The target is a protein of the low molecular weight phosphatase family.

Target sequence: MKKKINVLFVCIANSCRSQMAEALFNELASNYAVDATAASAGTVPADDVNPSALKVLKELNIDHHSDPKILSDEMMSEADVIISMGCMASDFCPVTFIPKTQDWRINDPVSHPIEKFREVRDVIKEKVDILLQELSKSEK

The site is formed by loops and short stretches of helix, and mixes hydrophobic side chains with acidic ones. The design facing it is a helical minibinder of 70 residues.

Starting binder sequence: NKTRLERLAERKYREFRRVAERILPPELFRRALKLFLAGAEKAVRKGNEKRLREVVDLHMAMVAYYAAAQ

This is the structural model for those sequences.
């Protein structure tokens, strides 16, 4: 029986970086020989997904339909891989306490022009491609 | 005067602070407490008891994960 790989992307607000990572992962996963899916969550979730995050995803023809949600024990226990978007010097986020967590250290584009959102989206896409390559090798 | 939800949040804050201070190194404790307060205060402002309890459970779980990893 094929085992589905569950990836969990986490940030504080779950309104931008982790939402973009979830969307990009799920869009790109079909390009790889792996059965994997992603979800995202936040430790202090926002009310809504950032509109600029949705806009830059739509520029890649990705219609993302997820709401910010609080991180749960169930999510953490079900995840095979947990990715933190980053605890920057000015932000504190104890998500790095979570076992099996990798820290991607992605800049937060919130409060910046749309060009920053595109830059962050593209950095996340590169890291997602690398992650999917690695996950497909582990499925041998 | 404090509301019922504010009183609940204060009790949960004292409980979390006591546990986290004992387990976490000082720098991590300070950071964890700040994040707990951000989530708890938001839930109280919205009058959302369910969310307050979810915040408490999550942040306590993160402290427990740290302890187990040591």
């Amino acid at each position: 029986m094929k085992k589905k790989i569950n990836v969990l992307f986490v940030c504080i607000a779950n309104s931008c970086r982790s939402q973009m990572a979830e969307a990009l992962f799920n869009e790109l996963a079909s390009n790889y020989a792996v059965d994997a899916t992603a979800a995202s969550a936040g430790t202090v979730p926002a009310d809504d997904v950032n509109p600029s995050a949705l806009k830059v995803l739509k520029e890649l023809n990705i219609d993302h339909h997820s709401d910010p949600k609080i991180l749960s024990d169930e999510m953490m226990s079900e995840a095979d891989v947990i990715i933190s978007m980053g605890c920057m010097a000015s932000d504190f986020c104890p998500v790095t306490f979570i076992p099996k967590t990798q820290d991607w250290r992605i800049n937060d584009p919130v409060s910046h022009p749309i060009e920053k959102f595109r830059e962050v989206r593209d950095v996340i896409k590169e890291k997602v491609d690398i992650l999917l390559q690695e996950l497909s090798k582990s499925e041998k | 005067n404090k509301t019922r939800l504010e009183r609940l949040a204060e009790r949960k804050y004292r409980e979390f602070r006591r546990v986290a201070e004992r387990i976490l190194p000082p720098e991590l404790f300070r950071r964890a407490l700040k994040l707990f307060l951000a989530g708890a205060e938001k839930a109280v402002r919205k009058g959302n008891e369910k969310r307050l309890r979810e915040v408490v459970d999550l942040h306590m779980a993160m402290v427990a994960y740290y302890a187990a990893a040591q």

All structures and binding effects described here come from computational prediction, not from experiment.

At the start, binder helix 2 lies against target Ile12, Val44 and Phe92 and reaches the loop carrying Pro45 and Asp47. Binder helix 3 runs from target Ile70 and Leu71 to Phe97, Ile98 and Pro99. Each step makes one or two replacements in the working design, the best binder so far, and only those giving a predicted gain are carried forward.

## Step 1: L35V/R51M

L35V/R51M is predicted to impair binding. Binder Leu35 nestles among target Ile12, Val44 and Phe92, while binder Arg51 rests on target Ile70. The variant cannot be placed reliably. Valine may be too short to span the hydrophobic cluster, although either replacement could be responsible.

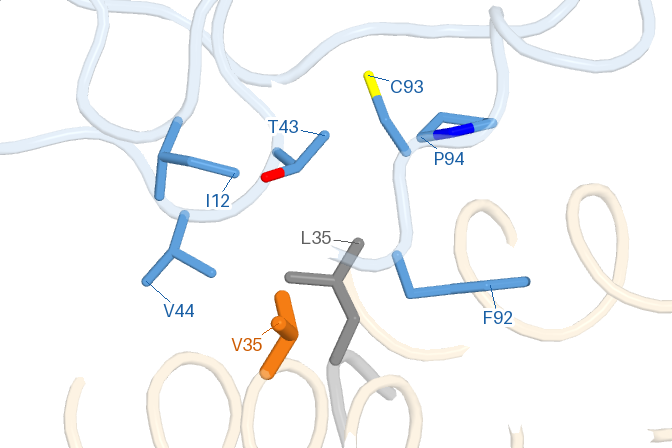
L35V beside target Ile12, Val44 and Phe92, with the old side chain in gray, the new one in orange and target residues in blue. The close-ups each come from a single predicted structure, whose polar contacts are dashed; the description keeps to bonds found in a majority of the models.

## Step 2: L35K/R51V

L35K/R51V brings a large predicted loss. The same contacts are at stake, and again no dependable complex emerges. Lysine would put a charge among nonpolar target residues, a plausibly greater cost than shortening leucine, while valine offers less reach toward target Ile70.

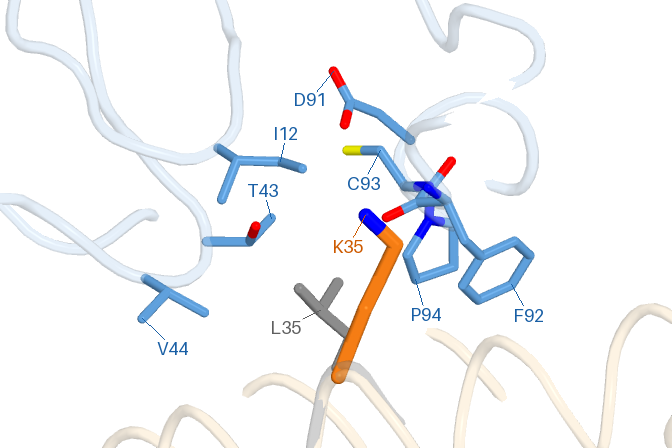
L35K overlaid on the earlier pose, near target Ile12, Val44 and Phe92.

## Step 3: A32I/Y65M

A32I/Y65M is predicted to impair binding severely. Binder Ala32 touches target Phe92, and binder Tyr65 covers target Met76, Ile98 and Pro99. Isoleucine may crowd the first contact and methionine gives up a flat ring at the second, but the new arrangement is uncertain.

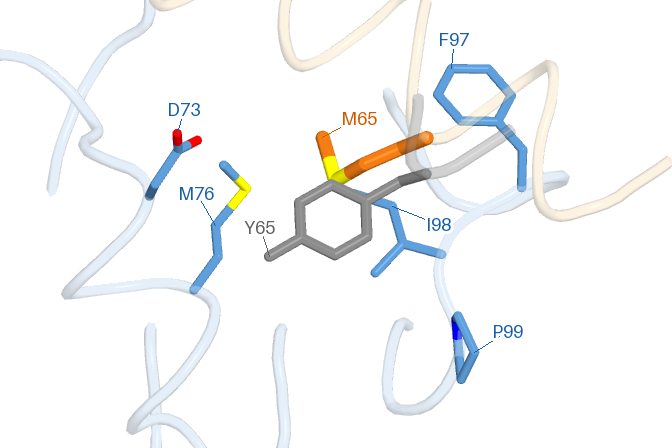
Y65M with target Met76, Ile98 and Pro99.

## Step 4: K46H

K46H leaves predicted binding essentially unchanged and is not adopted. Binder Lys46 forms a salt bridge with target Asp47, whereas the shorter, mostly neutral histidine only grazes it. This bridge therefore seems to contribute little, as is common for charge pairs exposed to water.

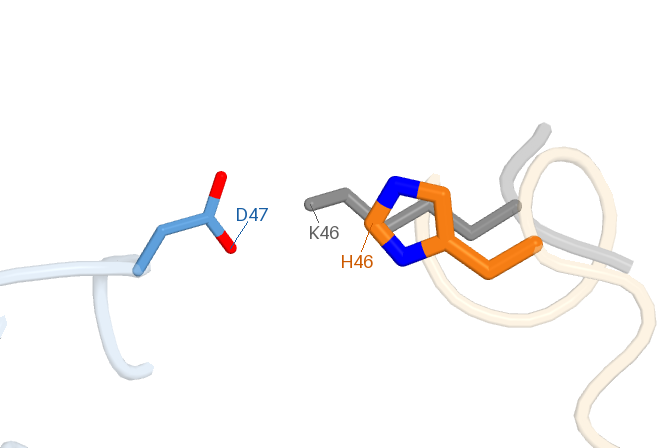
K46H opposite target Asp47.

## Step 5: R31K/A32G

A predicted loss follows R31K/A32G. Both original binder residues lean on target Phe92, and the variant has no well-defined pose. Lysine lacks the flat guanidinium group that lets arginine lie against a ring, and glycine removes a methyl group and tends to loosen helices. Either could matter.

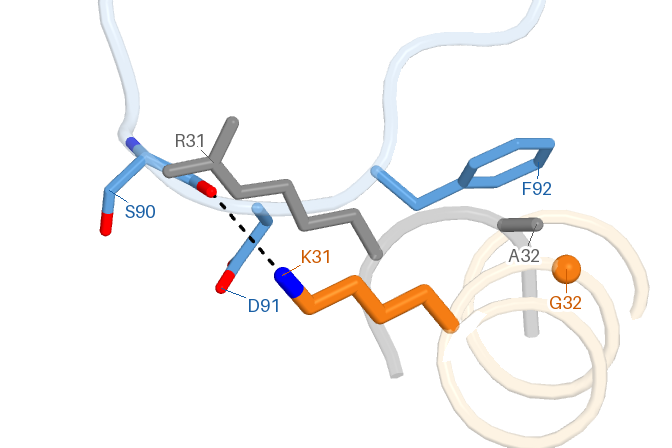
R31K/A32G near target Ser90, Asp91 and Phe92.

## Step 6: G39D/R51A

With G39D/R51A, the predicted loss is large. Binder Gly39 sits just within reach of target Val44, so aspartate may force a charge against a hydrophobic surface. Alanine also removes most of the binder side chain that meets target Ile70. The resulting contacts are too uncertain to distinguish these explanations.

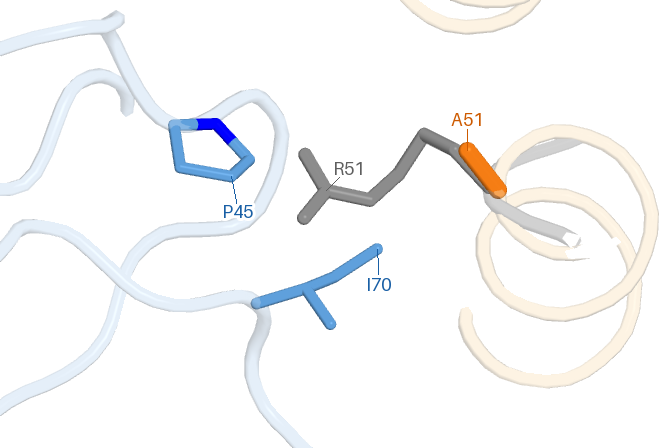
R51A superimposed on the earlier pose, with target Pro45 and Ile70.

## Step 7: E54S

E54S alone is predicted to impair binding strongly. Binder Glu54 lies against target Ile70, and with serine the binder has no reliable placement. Glutamate's methylene groups may supply useful packing despite its charge, and serine is also less favorable in a helix.

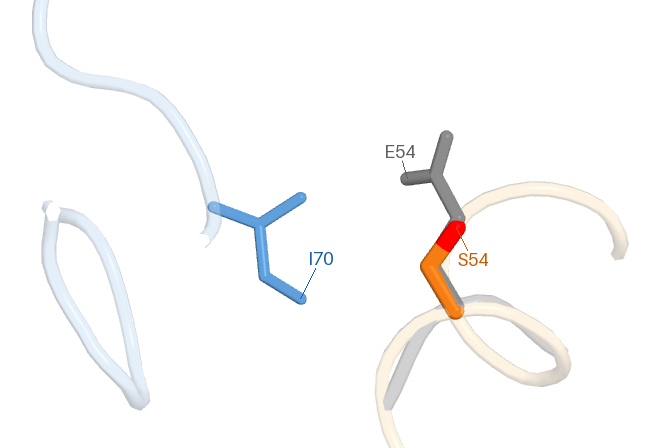
E54S laid over the earlier pose, beside target Ile70.

## Step 8: K42F

K42F produces a predicted loss. Binder Lys42 donates a hydrogen bond to the backbone of target Pro45 and pairs with target Asp47. Phenylalanine can do neither, which probably explains the result, although the position of its ring is unresolved.

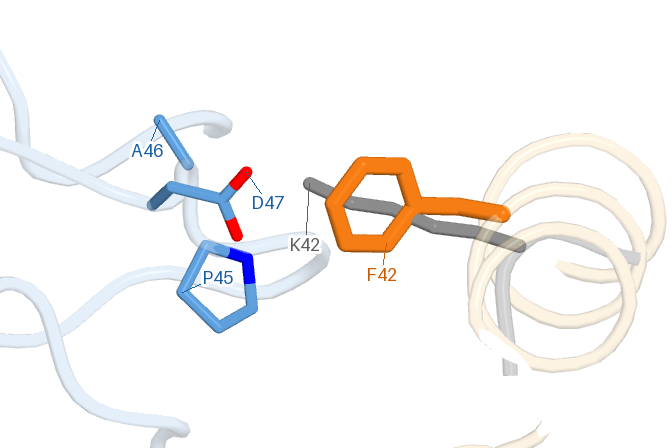
K42F at the target loop of Pro45, Ala46 and Asp47.

## Step 9: Y66A

Y66A is predicted to impair binding sharply. The ring of binder Tyr66 rests against target Phe97, and the alanine variant yields no trustworthy complex. A methyl group apparently cannot substitute for this broad aromatic contact near the end of helix 3.

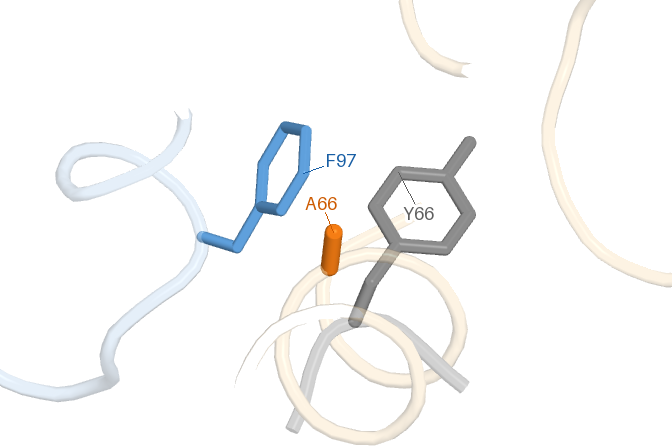
Y66A overlaid on the earlier pose, next to target Phe97.

## Step 10: R31I/E54I

The pair R31I/E54I gives a predicted loss. Binder Arg31 and Glu54 meet target Phe92 and Ile70, respectively. Both partners are hydrophobic, yet with two isoleucines the pose becomes uncertain. Reach and shape may count for more than hydrophobicity at one or both positions.

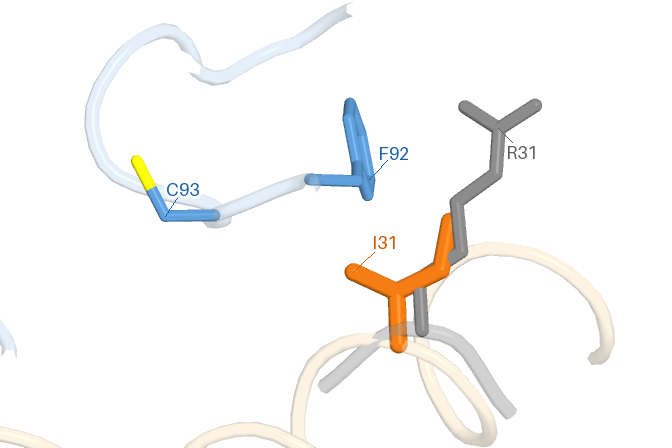
R31I with target Phe92 and Cys93.

## Step 11: A32Y/L58Y

A32Y/L58Y leads to a large predicted loss. Binder Ala32 abuts target Phe92, and binder Leu58 fits among target Thr43, Ile70 and Leu71. No convincing fit is found for the variant, perhaps because at least one of these spaces is too tight for tyrosine.

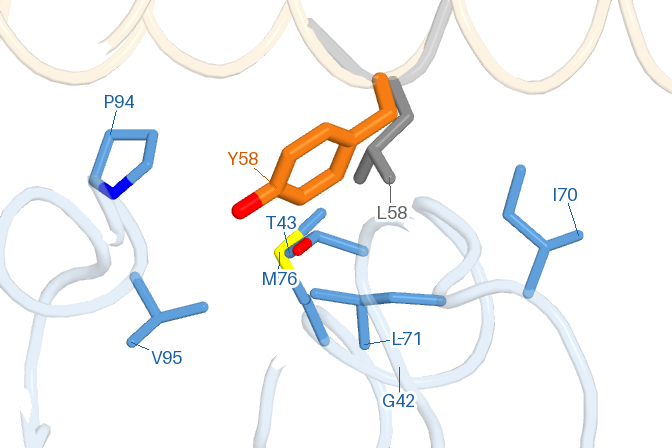
L58Y superimposed on the earlier pose, among target Thr43, Ile70 and Leu71.

## Step 12: A32S

A32S is predicted to improve binding and enters the working design. Where binder Ala32 lies against target Phe92, Ser32 only brushes target Pro94, so the contacts do not readily explain the gain. A small side chain may suit this position, though isoleucine, glycine and tyrosine appear only alongside other replacements.

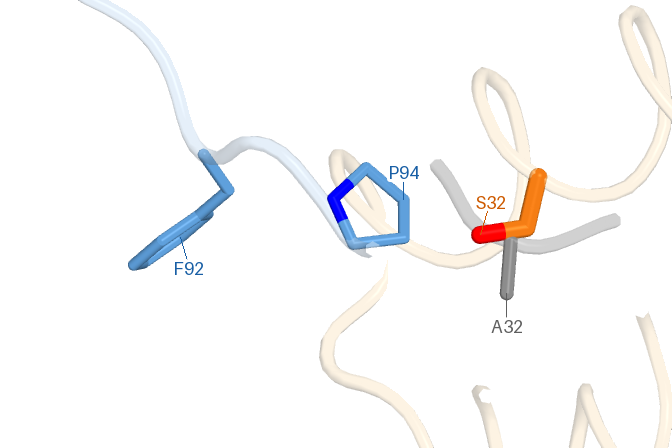
A32S near target Phe92 and Pro94.

## Step 13: A61V/Y65R

A61V/Y65R yields a predicted gain, and both replacements are carried forward. Binder Val61 presses on target Asp73, which alanine scarcely reaches. Binder Arg65 retains tyrosine's contacts with target Met76 and Ile98, gives up Phe97 and Pro99, and adds a salt bridge to Asp73 and a hydrogen bond to Ser77.

Arginine seems well matched here, with a nonpolar stem for packing and a charged tip for the acid, but the pair does not separate its effect from valine's. The gain comes even though binder Leu35 loses target Val44 and binder Met62 loses target Thr43.

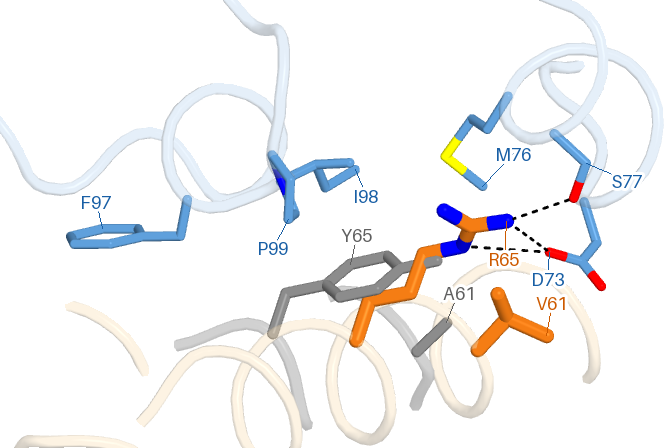
A61V/Y65R with target Asp73, Met76, Ser77 and Ile98.

## Step 14: L8R/V61A

L8R/V61A is predicted to improve binding greatly, so the working design now carries L8R/A32S/Y65R. Binder position 8, on helix 1, makes no persistent target contact as leucine or arginine. The restored Ala61 still meets target Asp73, suggesting that valine's bulk is unnecessary, and binder Arg31 gains a hydrogen bond to the backbone of target Phe92. A subtle shift in the binder's seating may be involved, but neither replacement can be credited alone.

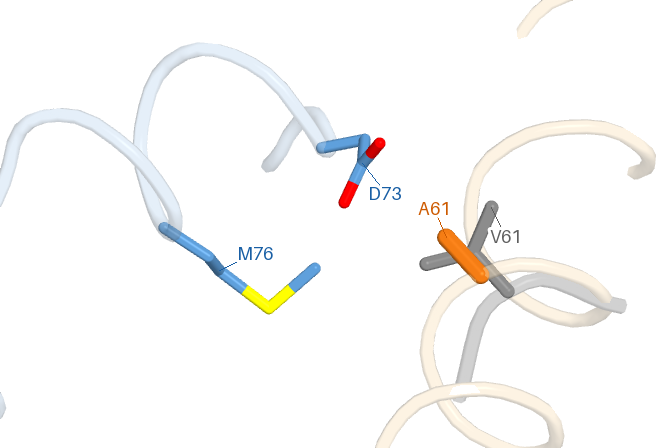
V61A beside target Asp73 and Met76.

## Step 15: R31L/V55Y

R31L/V55Y causes a large predicted loss. Binder Leu31 contacts target Cys93 and Pro94, in place of arginine's packing and backbone hydrogen bond at Phe92. Binder Tyr55 spreads over target Val44, Pro45 and Ile70, whereas valine only skims Ile70. The added contact may fail to repay the lost hydrogen bond, or the larger ring may itself disturb the fit.

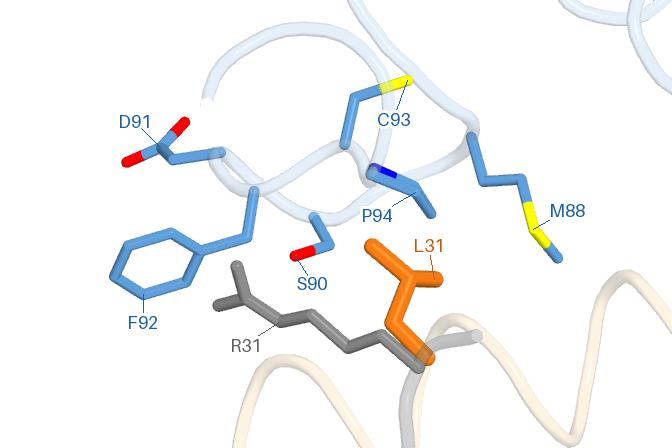
R31L near target Phe92, Cys93 and Pro94.

## Step 16: R65A

R65A is predicted to impair binding severely. In the working design, binder Arg65 engages target Asp73 through both a salt bridge and a backbone hydrogen bond, while lying along target Met76 and Ile98. With alanine, no reliable pose remains. This single replacement supports a major role for the arginine, without separating its charge from its packing.

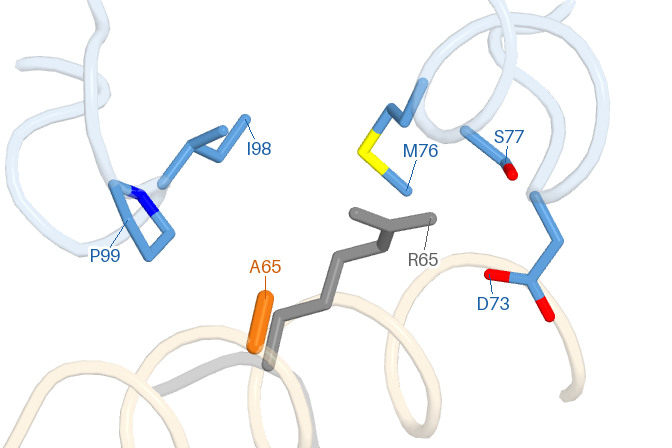
R65A with target Asp73, Met76 and Ile98.

## Step 17: K46R/E54D

For K46R/E54D, the outcome is a predicted loss. Binder Arg46 preserves the salt bridge to target Asp47, and binder Asp54 still touches target Ile70. Packing around that isoleucine shifts, however, as binder Val55 and Leu58 gain contact and Arg51 loses it. This rearrangement or aspartate's weaker helix preference may contribute, but the contacts give no clear cause.

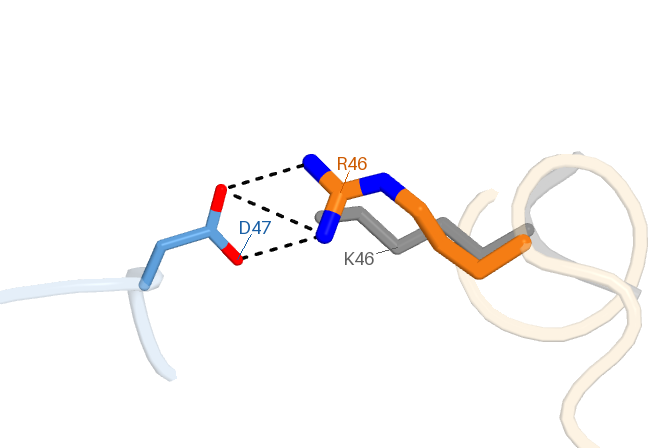
K46R facing target Asp47.

## Step 18: R31W/L58I

A large predicted loss accompanies R31W/L58I. Binder Trp31 keeps the hydrogen bond to the target Phe92 backbone, but its packing moves to Cys87, Ala89, Ser90 and Pro94. Binder Ile58 retains target Leu71 and exchanges Thr43 for Ser72, while binder Met62 picks up target Thr43. Touching more residues is no guarantee of a better fit, and the original shape may matter at either position.

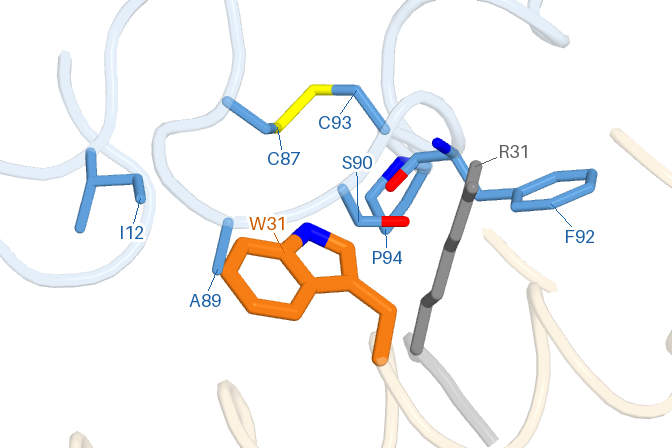
R31W among target Cys87, Ala89, Ser90, Phe92 and Pro94.

## Step 19: L58S/R65Y

L58S/R65Y is predicted to impair binding greatly. Serine removes the hydrophobic bulk that binder Leu58 sets against target Thr43 and Leu71, and restoring tyrosine at binder position 65 forfeits the salt bridge to target Asp73. Both are plausible costs, though the variant's own contacts cannot be assigned with confidence.

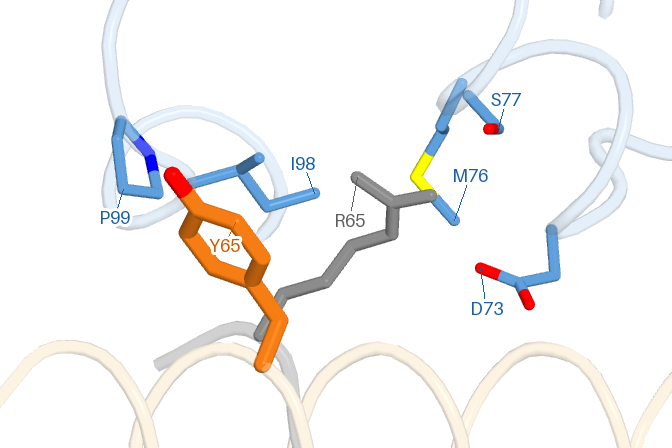
R65Y laid over the earlier pose, with target Asp73, Met76 and Ile98.

## The resulting design and what the predictions favor

The best design overall is that of step 14, which carries L8R/A32S/Y65R. It has a confidently modelled interface and a large predicted gain over the start.

Final binder sequence: NKTRLERRAERKYREFRRVAERILPPELFRRSLKLFLAGAEKAVRKGNEKRLREVVDLHMAMVARYAAAQ

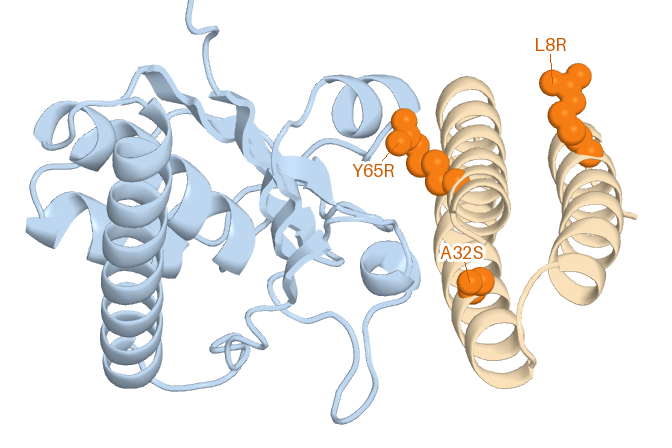
The whole final complex, with the target in pale blue, the binder in pale orange and the side chains changed by L8R/A32S/Y65R as orange spheres.

On binder helix 3, the predictions favor arginine at 65, which pairs with target Asp73 while covering Met76 and Ile98, and an aromatic ring at 66 against target Phe97. Glutamate at 54 is favored beside target Ile70. Shortening any one of these three side chains to alanine or serine gives a large predicted loss. Paired replacements also point to keeping binder Leu58 against target Thr43 and Leu71, and binder Arg51 against target Ile70. Alanine suffices at 61.

On binder helix 2, they favor serine at 32 and lysine at 42, a hydrogen bond donor for the target Pro45 backbone. Less directly, they support arginine at 31 for target Phe92 and leucine at 35, which ends up among target Ile12, Met88 and Pro94. The salt bridge from binder position 46 appears dispensable, and any contribution from binder Arg8 is probably indirect.

The replacements to avoid, judged largely from pairs, are charges at binder positions 35 or 39, bulky side chains at 32 or 55, changes of size or branching at 58, and hydrophobic substitutes at 31 or 42. Overall, the predictions favor closely fitting nonpolar contacts combined with long polar side chains that can both lie along the target and reach its backbone or acidic groups.